Researcher: The target is an N-acetyltransferase from Nitrososphaerota: MMPKAFPKLFGTLVNLREILINDAQDITLLLMNYNVSKHLWEIPNPYSIDDALEFIKCASRDFNTLKALHFAIESKIIPRSRNNLKFVGTISVKNIDLVNKKADLGYWIGEQYWGRGIATECLKLIIDYAFSAELGLKRLCAYVFPENKASIRVLEKNGMNKIGEVNEYHKLSGRDRTSFIYVTKRHSDNA

The starting binder is a 64-residue minibinder: MTEIERRARALAERVISDYRERRRRDPNASFSDVVFHFRFDQSGGAGSEELFQLFLDLILDALD

Folding the sequences together gives this model.
């Protein structure tokens, strides 16, 4: 079933909401850090405000066609001196296939916000939503570079299992790169 | 059946057969003990992505 409005998801550490045009500056600032972007397949380096604006435009289109849901991550545990909750990254359900009831997962968190349990809770919220009656998926895959040990631990903490490896030419690095493939499946409801 | 579907089934059957053989020798063997390696062709075209997705669907469906 297709959601009428972009979903909002609420956790203990974070809230997840639709990415908005006003997020472009924070996205740019966090993704211009190569320690973040080097773990992402499609993120240019250097990363610019124009890249962020294009991403936000694509995110709106992806929601309108239900091709993907791209969430802004707002932290509840990072102090703010002036305004609302702190934007700390994004998490997405992408390549949504409602016929085969599957999708892919992807996320990134700004480096200064690592090590706080944020990614683990975000992934839990997204998996629960993806398998709920609201989206109705049965399988989720995530692809991660082997050197990204932190993300591997996050996937494993959420009960995802490594099932294989895929090797593909990576244009940005100019070489073949291997990704580990992690999967989780919705448990049967007929018990 | 298309050529892509035939290739996907052949690749998937190798993985599924390996898993089933491991389970016969060790009933405690888990699916995570079977690690496949898939390599995209240098062309990297749409056919390669379709092949991979069919292959992945087949092994996941068979290993439930």
């Amino acid at each position: 079933m297709m959601p009428k409005a972009f979903p909002k998801l609420f956790g203990t550490l974070v809230n997840l909401r639709e990415i908005l045009i006003n997020d472009a500056q924070d996205i740019t600032l966090l993704l211009m850090n190569y320690n973040v972007s080097k773990h992402l397949w499609e993120i240019p380096n250097p990363y610019s405000i124009d890249d962020a604006l294009e991403f936000i435009k694509c995110a709106s289109r992806d929601f309108n066609t239900l091709k993907a849901l791209h969430f802004a991550i707002e932290s509840k545990i990072i102090p703010r001196s002036r305004n609302n909750l702190k934007f700390v990254g994004t998490i997405s359900v992408k390549n949504i296939d409602l016929v085969n009831k599957k999708a892919d997962l992807g996320y990134w968190i700004g480096e200064q916000y690592w090590g706080r349990g944020i990614a683990t809770e975000c992934l839990k919220l997204i998996i629960d939503y993806a398998f709920s009656a609201e989206l109705g998926l049965k399988r989720l895959c995530a692809y991660v570079f082997p050197e990204n040990k932190a993300s591997i631990r996050v996937l494993e903490k959420n009960g995802m299992n490594k099932i294989g490896e895929v090797n593909e030419y990576h244009k940005l690095s100019g070489r073949d790169r291997t990704s580990f493939i992690y999967v989780t499946k919705r448990h049967s409801d007929n018990a | 059946m298309t050529e892509i579907e035939r290739r996907a089934r052949a690749l998937a059957e190798r993985v599924i057969s390996d898993y089933r053989e491991r389970r016969r020798r060790d009933p405690n063997a888990s699916f995570s003990d079977v690690v496949f390696h898939f390599r995209f062709d240098q062309s990297g075209g749409a056919g390669s992505e379709e092949l991979f997705q069919l292959f992945l669907d087949l092994i996941l469906d068979a290993l439930d």

Where do they meet?

Modeller: On the target's beta strands. Binder residues Phe36 to Phe40 run alongside target Glu165 to Asn167, pairing through backbone hydrogen bonds. The binder's second helix lies against target Tyr143, Ile181 and Val183, with acidic side chains reaching Lys102, Arg139 and Lys185. Every structure and effect on binding here is computed, not measured. The best design so far serves as the template for the next.

Researcher: Binder Ser32, in a loop, only grazes target Lys162. What does p.Ser32Val do?

Modeller: The predicted effect is strongly negative, with no reliable placement of the binder. So light a contact does not explain that; perhaps the loop accommodates a branched side chain poorly.

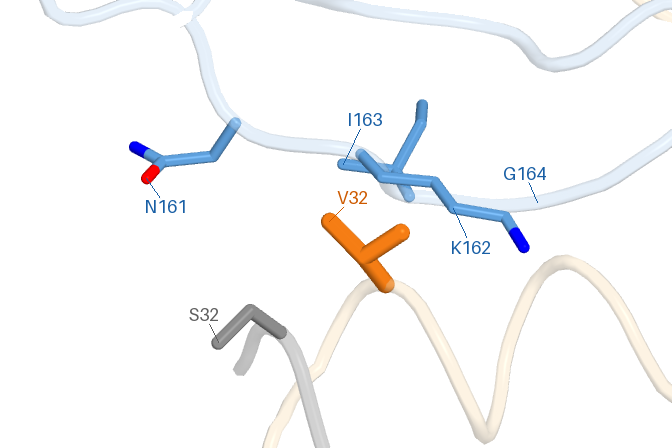
The p.Ser32Val variant overlaid on the template's pose near target Lys162 and Ile163, with the old side chain gray, the new one orange and target residues blue. Here and below, any dashes link polar atoms that lie close in one sampled model; the text counts only contacts that most of the models share.

Researcher: Its neighbour Phe31 rests on target Ile163. How about p.Phe31Met?

Modeller: It ranks about level, so the template stays. Methionine also rests on Ile163, suggesting that either hydrophobic side chain serves in this setting.

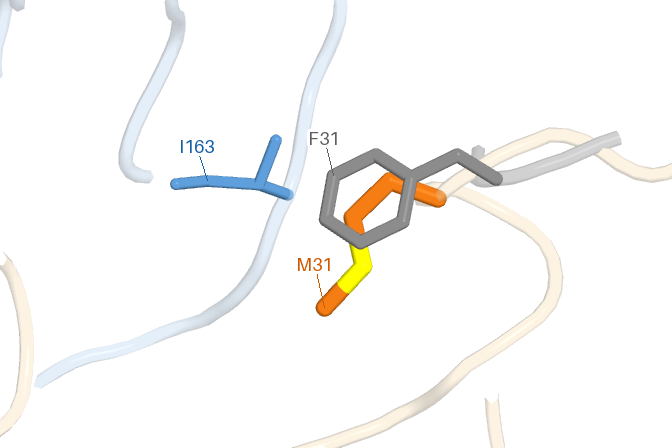
Binder p.Phe31Met beside target Ile163.

Researcher: In the binder's strand, Phe38 pairs with the backbone of target Glu165 and Asn167 and lies against Val166. And p.Phe38Leu?

Modeller: That ranks far worse, and the pose becomes uncertain. Leucine can make the same backbone bonds, so the ring probably matters for packing or for holding the strand in place.

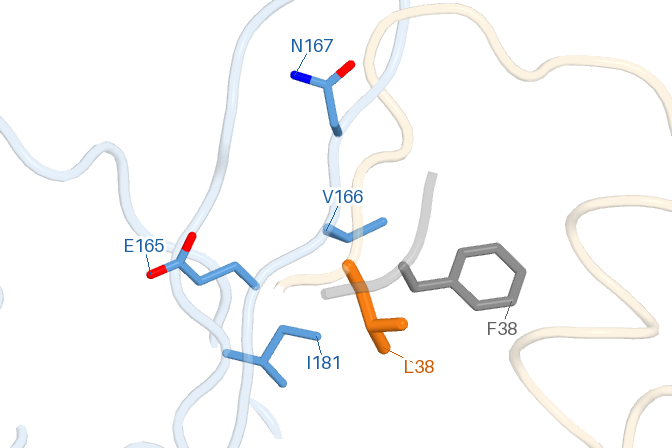
The p.Phe38Leu variant overlaid on the template's pose near target Glu165, Val166 and Asn167.

Researcher: What about p.Leu56Thr? This helix leucine brushes target Cys141, Tyr143 and Ile163.

Modeller: The predicted effect is large and negative, leaving no dependable pose. Threonine is smaller, more polar and less suited to helices, and any of these could matter over this mostly hydrophobic patch.

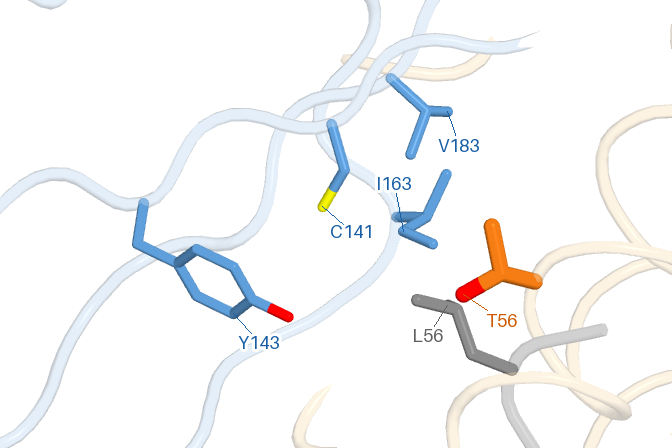
Binder p.Leu56Thr with target Cys141, Tyr143, Ile163 and Val183.

Researcher: Take p.Val34Arg + p.Phe52Leu + p.Gln53Glu + p.Asp61Glu. Loop residue Val34 skims target Ile163. In the helix, Phe52 sits against Tyr143, Val166 and Ile181, Gln53 hydrogen-bonds to Lys102, and Asp61 forms a salt bridge with Arg139.

Modeller: Together they rank much worse, with no trustworthy complex. Losing the Phe52 ring is a plausible cause, but this design cannot separate the mutations.

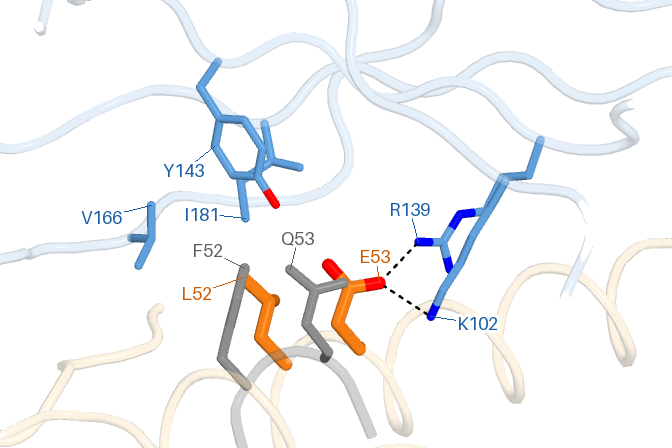
Binder p.Phe52Leu and p.Gln53Glu with target Lys102, Tyr143, Val166 and Ile181.

Researcher: The binder's terminal Asp64 makes a salt bridge with target Lys185. What happens with p.Asp64Tyr?

Modeller: The predicted effect is negative, and the binder's position is unclear. Tyrosine removes the side-chain charge and adds bulk, either of which may be unwelcome here.

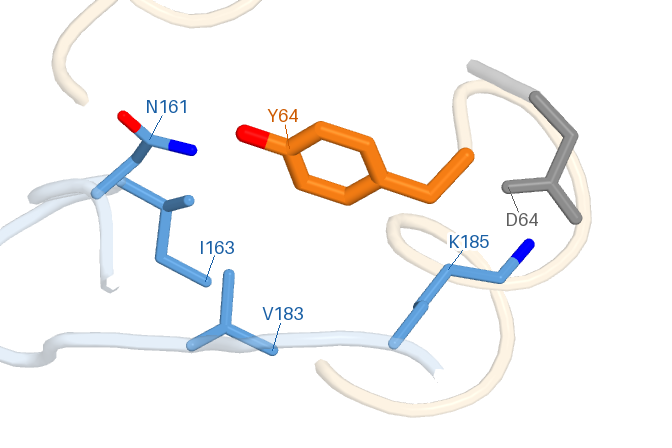
Binder p.Asp64Tyr near target Ile163, Val183 and Lys185.

Researcher: And p.Asp61Glu alone, at the salt bridge with target Arg139?

Modeller: It ranks worse, again without a convincing pose. The charge is unchanged, so the extra length may put the carboxylate in a poorer position.

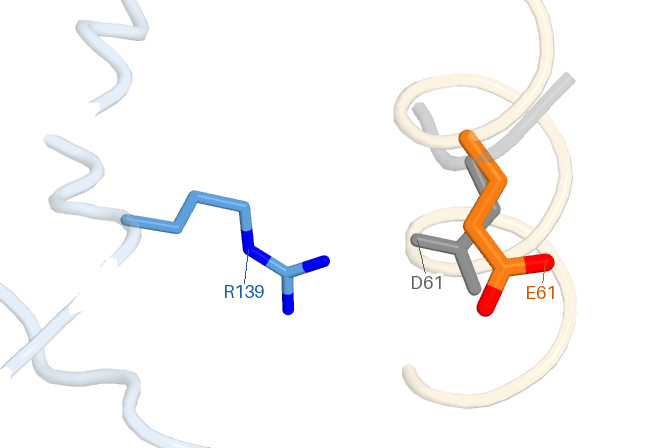
Binder p.Asp61Glu beside target Arg139.

Researcher: Helix residue Leu60 leans on target Arg139 and Val183. How does p.Leu60Ile fare?

Modeller: The predicted effect is strongly positive, and this becomes the template. Ile60 keeps those contacts, adds Ile163 and Lys185, and hydrogen-bonds to Lys185 through its backbone, while the Asp64 salt bridge disappears. Branching closer to the backbone seems to fit this surface more snugly at the same size.

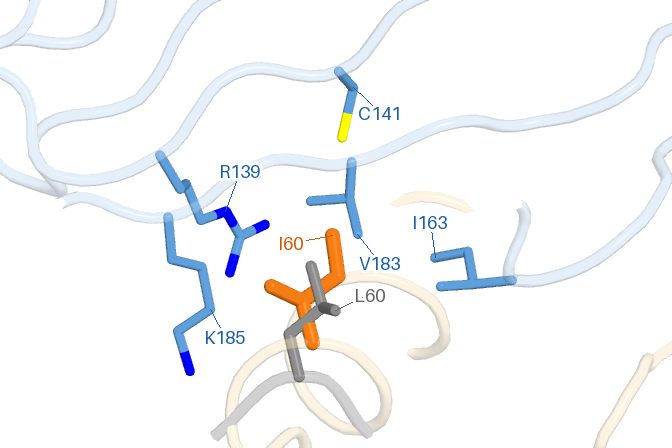
Binder p.Leu60Ile among target Arg139, Ile163, Val183 and Lys185.

Researcher: Strand residue Phe36 covers target Ile163, Gly164 and Ile181 and pairs with the Glu165 backbone. What of p.Phe36Trp?

Modeller: It ranks worse. Trp36 only grazes Glu165, binder Phe38 loses its backbone bond to that residue, and Phe40 leaves Glu168. Binder Val35 and Gln42 gain contacts, but Glu49 comes near the like-charged target Glu168. In these surroundings the larger ring appears to displace the strand.

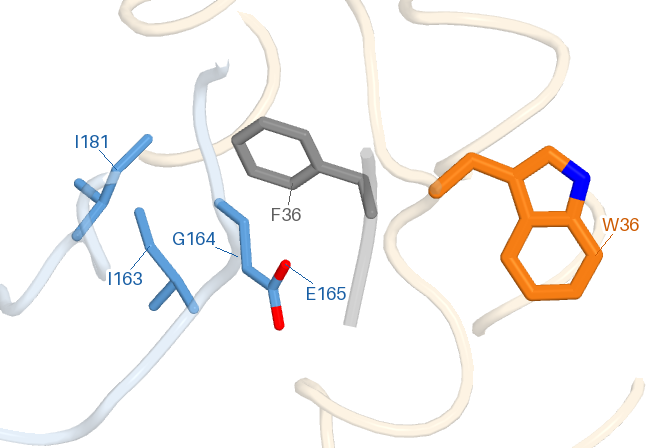
Binder p.Phe36Trp with target Ile163, Gly164, Glu165 and Ile181.

Researcher: Now consider p.Phe36Trp + p.His37Val + p.Phe40Ile + p.Leu63Met. Phe36 sits as before, and His37 touches and hydrogen-bonds to target Glu165. Just past the strand, Phe40 contacts Val166 and Glu168 and pairs with Asn167. Near the binder's end, the Leu63 backbone bonds to Lys185.

Modeller: The combination ranks better and is the new template. Trp36 now retains the phenylalanine's contacts and adds a hydrogen bond to the Ile163 backbone. Val37 touches Glu165 without the hydrogen bond, Ile40 preserves its predecessor's contacts, and Met63 settles on Ile163 and Val183. Binder Val35 and Phe38 lose some packing, and Glu49 approaches Glu168.

Valine and isoleucine favor extended backbones, which may help the strand accommodate tryptophan, but no single mutation can take the credit.

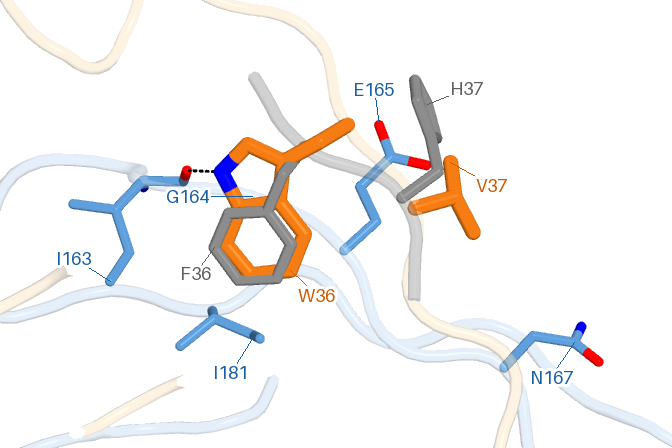
Binder p.Phe36Trp and p.His37Val along target Ile163 to Glu165, with Asn167 and Ile181.

Researcher: What about p.Val37Leu + p.Arg39Leu + p.Ile40Tyr + p.Met63Tyr? Val37, Ile40 and Met63 have the contacts just described, while strand residue Arg39 hydrogen-bonds to target Asn167 and forms a salt bridge with Asp176.

Modeller: A large negative effect is predicted, with no credible pose. Losing arginine's polar contacts or crowding the interface with tyrosines could be responsible.

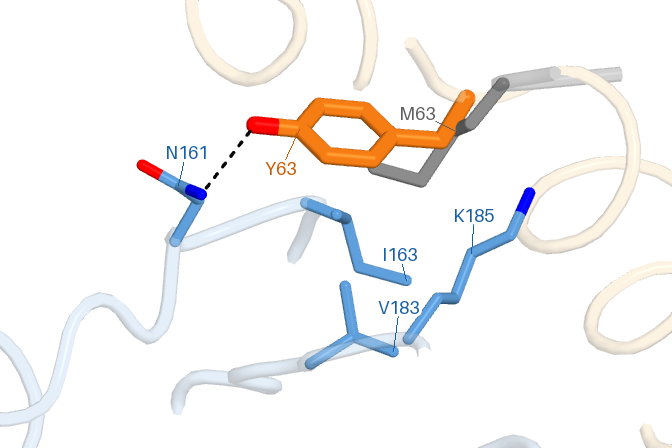
Binder p.Met63Tyr near target Ile163, Val183 and Lys185.

Researcher: Binder Leu56 now rests on target Ile181. How does p.Leu56Trp compare?

Modeller: Its ranking is far worse, and the binder finds no secure position. Tryptophan is probably too bulky. Since threonine also fares badly, the position seems to suit a medium-sized hydrophobic residue.

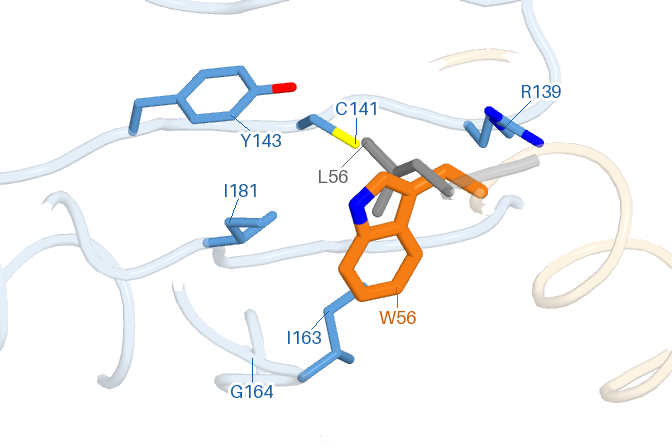
The p.Leu56Trp variant overlaid on the template's pose near target Cys141, Tyr143, Ile163 and Ile181.

Researcher: And p.Phe52Ile, where the binder's ring meets target Tyr143, Val166 and Ile181?

Modeller: The predicted effect is sharply negative, and the pose is unresolved. Isoleucine likely cannot span that patch as a flat ring does, which also fits the earlier design containing Leu52.

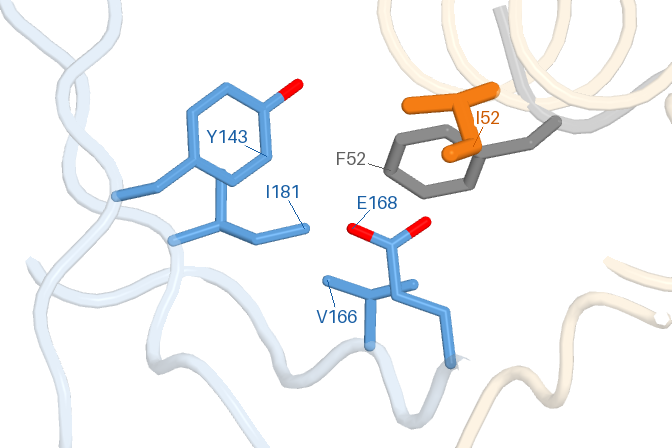
Binder p.Phe52Ile with target Tyr143, Val166, Glu168 and Ile181.

Researcher: Take p.Phe31Ala + p.Val37Ala + p.Arg39Lys + p.Glu49Ile. By now Phe31 only brushes target Lys162 and Ile163. Val37 touches Glu165, Arg39 engages Asn167 and Asp176, and helix residue Glu49 lies near Glu168.

Modeller: This ranks much worse. Ala31 and Ile49 make no lasting target contact, and Ala37 hardly reaches Glu165. Lys39 keeps the salt bridge and touches Asn167 without hydrogen-bonding to it. The combined losses may outweigh any relief from charge repulsion.

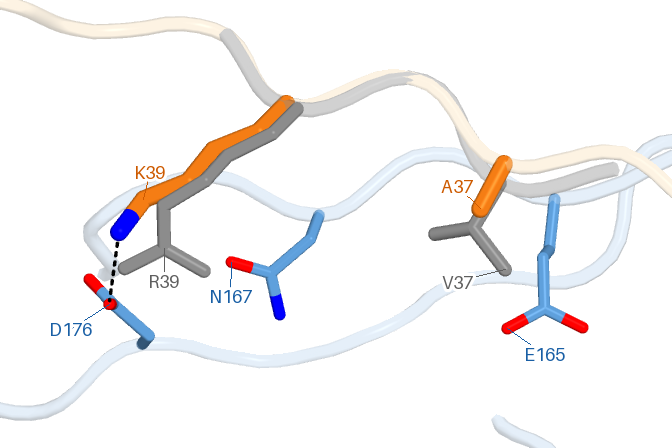
Binder p.Arg39Lys and p.Val37Ala with target Glu165, Asn167 and Asp176.

Researcher: What does p.Phe31Met do on this template, given the ring's light contact with target Lys162 and Ile163?

Modeller: Here the predicted effect is positive, so it is carried forward. Met31 lies properly against Ile163. Phenylalanine does that itself in the starting design, which may be why the flexible methionine helps only once that contact has loosened.

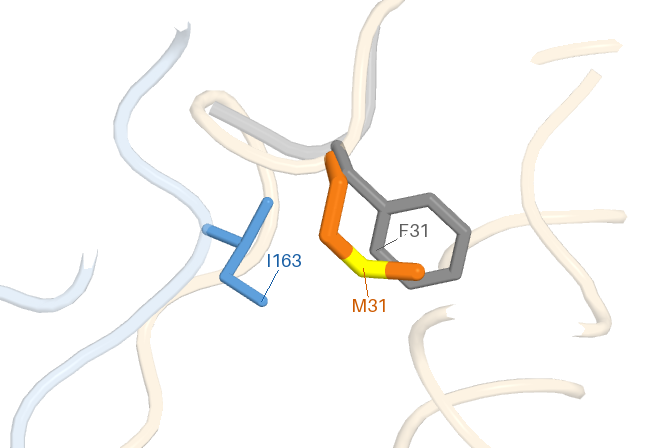
Binder p.Phe31Met next to target Ile163.

Researcher: Helix residue Ile59 has no persistent target contact. What about p.Ile59Val?

Modeller: The predicted effect is neutral, and the template stays. Valine makes no steady contact either, so the missing methyl group seems to matter little.

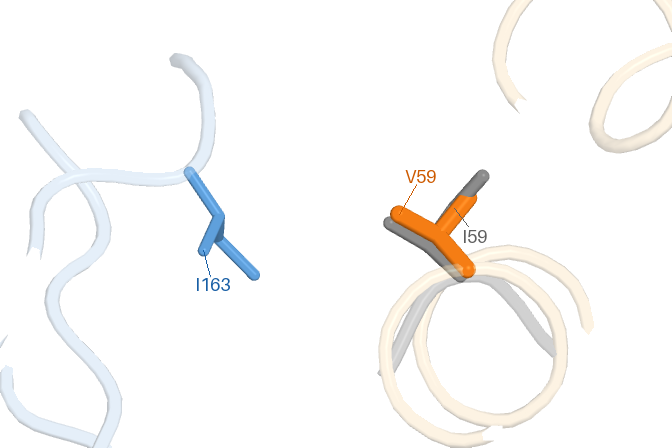
Binder p.Ile59Val with target Ile163.

Researcher: And p.Ser17Ala, in the binder's first helix, where serine is clear of the target?

Modeller: The ranking is essentially unchanged, and the mutation is not kept. Alanine suits helices but also stays away from the interface.

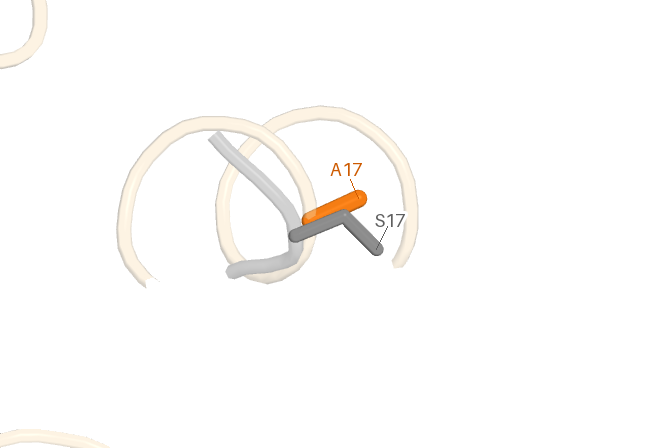
Binder p.Ser17Ala, with no target residue close enough to show.

Researcher: How about p.Arg39Trp + p.Glu49Leu + p.Gln53Tyr + p.Leu56Val? Arg39 touches and hydrogen-bonds to target Asn167, Glu49 is near Glu168, Gln53 skims Lys102 and Tyr143, and Leu56 rests on Ile181.

Modeller: That design ranks worse. Trp39 touches Asn167 without the hydrogen bond, Leu49 has no steady contact, and Tyr53 just brushes Tyr143. Val56 only grazes Arg139, Ile163 and Ile181. Looser packing there would fit the other results at position 56, though its share is unknown.

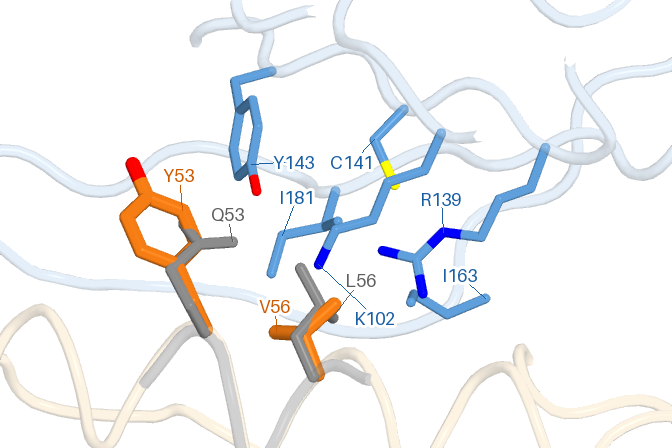
Binder p.Leu56Val and p.Gln53Tyr with target Lys102, Arg139, Tyr143, Ile163 and Ile181.

Researcher: Which design is best overall?

Modeller: The one with p.Phe31Met + p.Phe36Trp + p.His37Val + p.Phe40Ile + p.Leu60Ile + p.Leu63Met. It ranks far better than the start, with a confidently predicted interface: MTEIERRARALAERVISDYRERRRRDPNASMSDVVWVFRIDQSGGAGSEELFQLFLDLIIDAMD

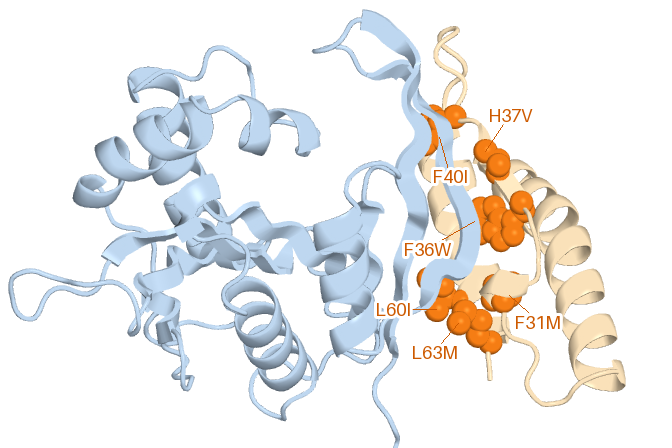
The final complex, with the target pale blue, the binder pale orange and side chains that differ from the start as orange spheres.

Researcher: So what does this target want from a binder?

Modeller: The predictions favor a strand paired with target Glu165 and Asn167 through binder positions 36, 38 and 40, with phenylalanine at 38. Trp36 is favored in the company of Val37, Ile40 and Met63, but not alone. Arg39 supplies a hydrogen bond to Asn167, though it is never varied by itself.

Beside the strand, they favor closely fitted hydrophobic side chains: aromatic Phe52 across target Tyr143, Val166 and Ile181, medium-sized Leu56 on Ile181, Ile60 and Met63 over Ile163 and Val183, and Met31 on Ile163. At the rim, binder Asp57 balances target Lys102 and Arg139.

The predictions disfavor aliphatic replacements at 38 or 52, a much larger or a small polar residue at 56, and valine at 32. On the starting binder, they also disfavor lengthening Asp61 or replacing Asp64 with tyrosine. Even between similar side chains, shape and surroundings can decide the predicted fit.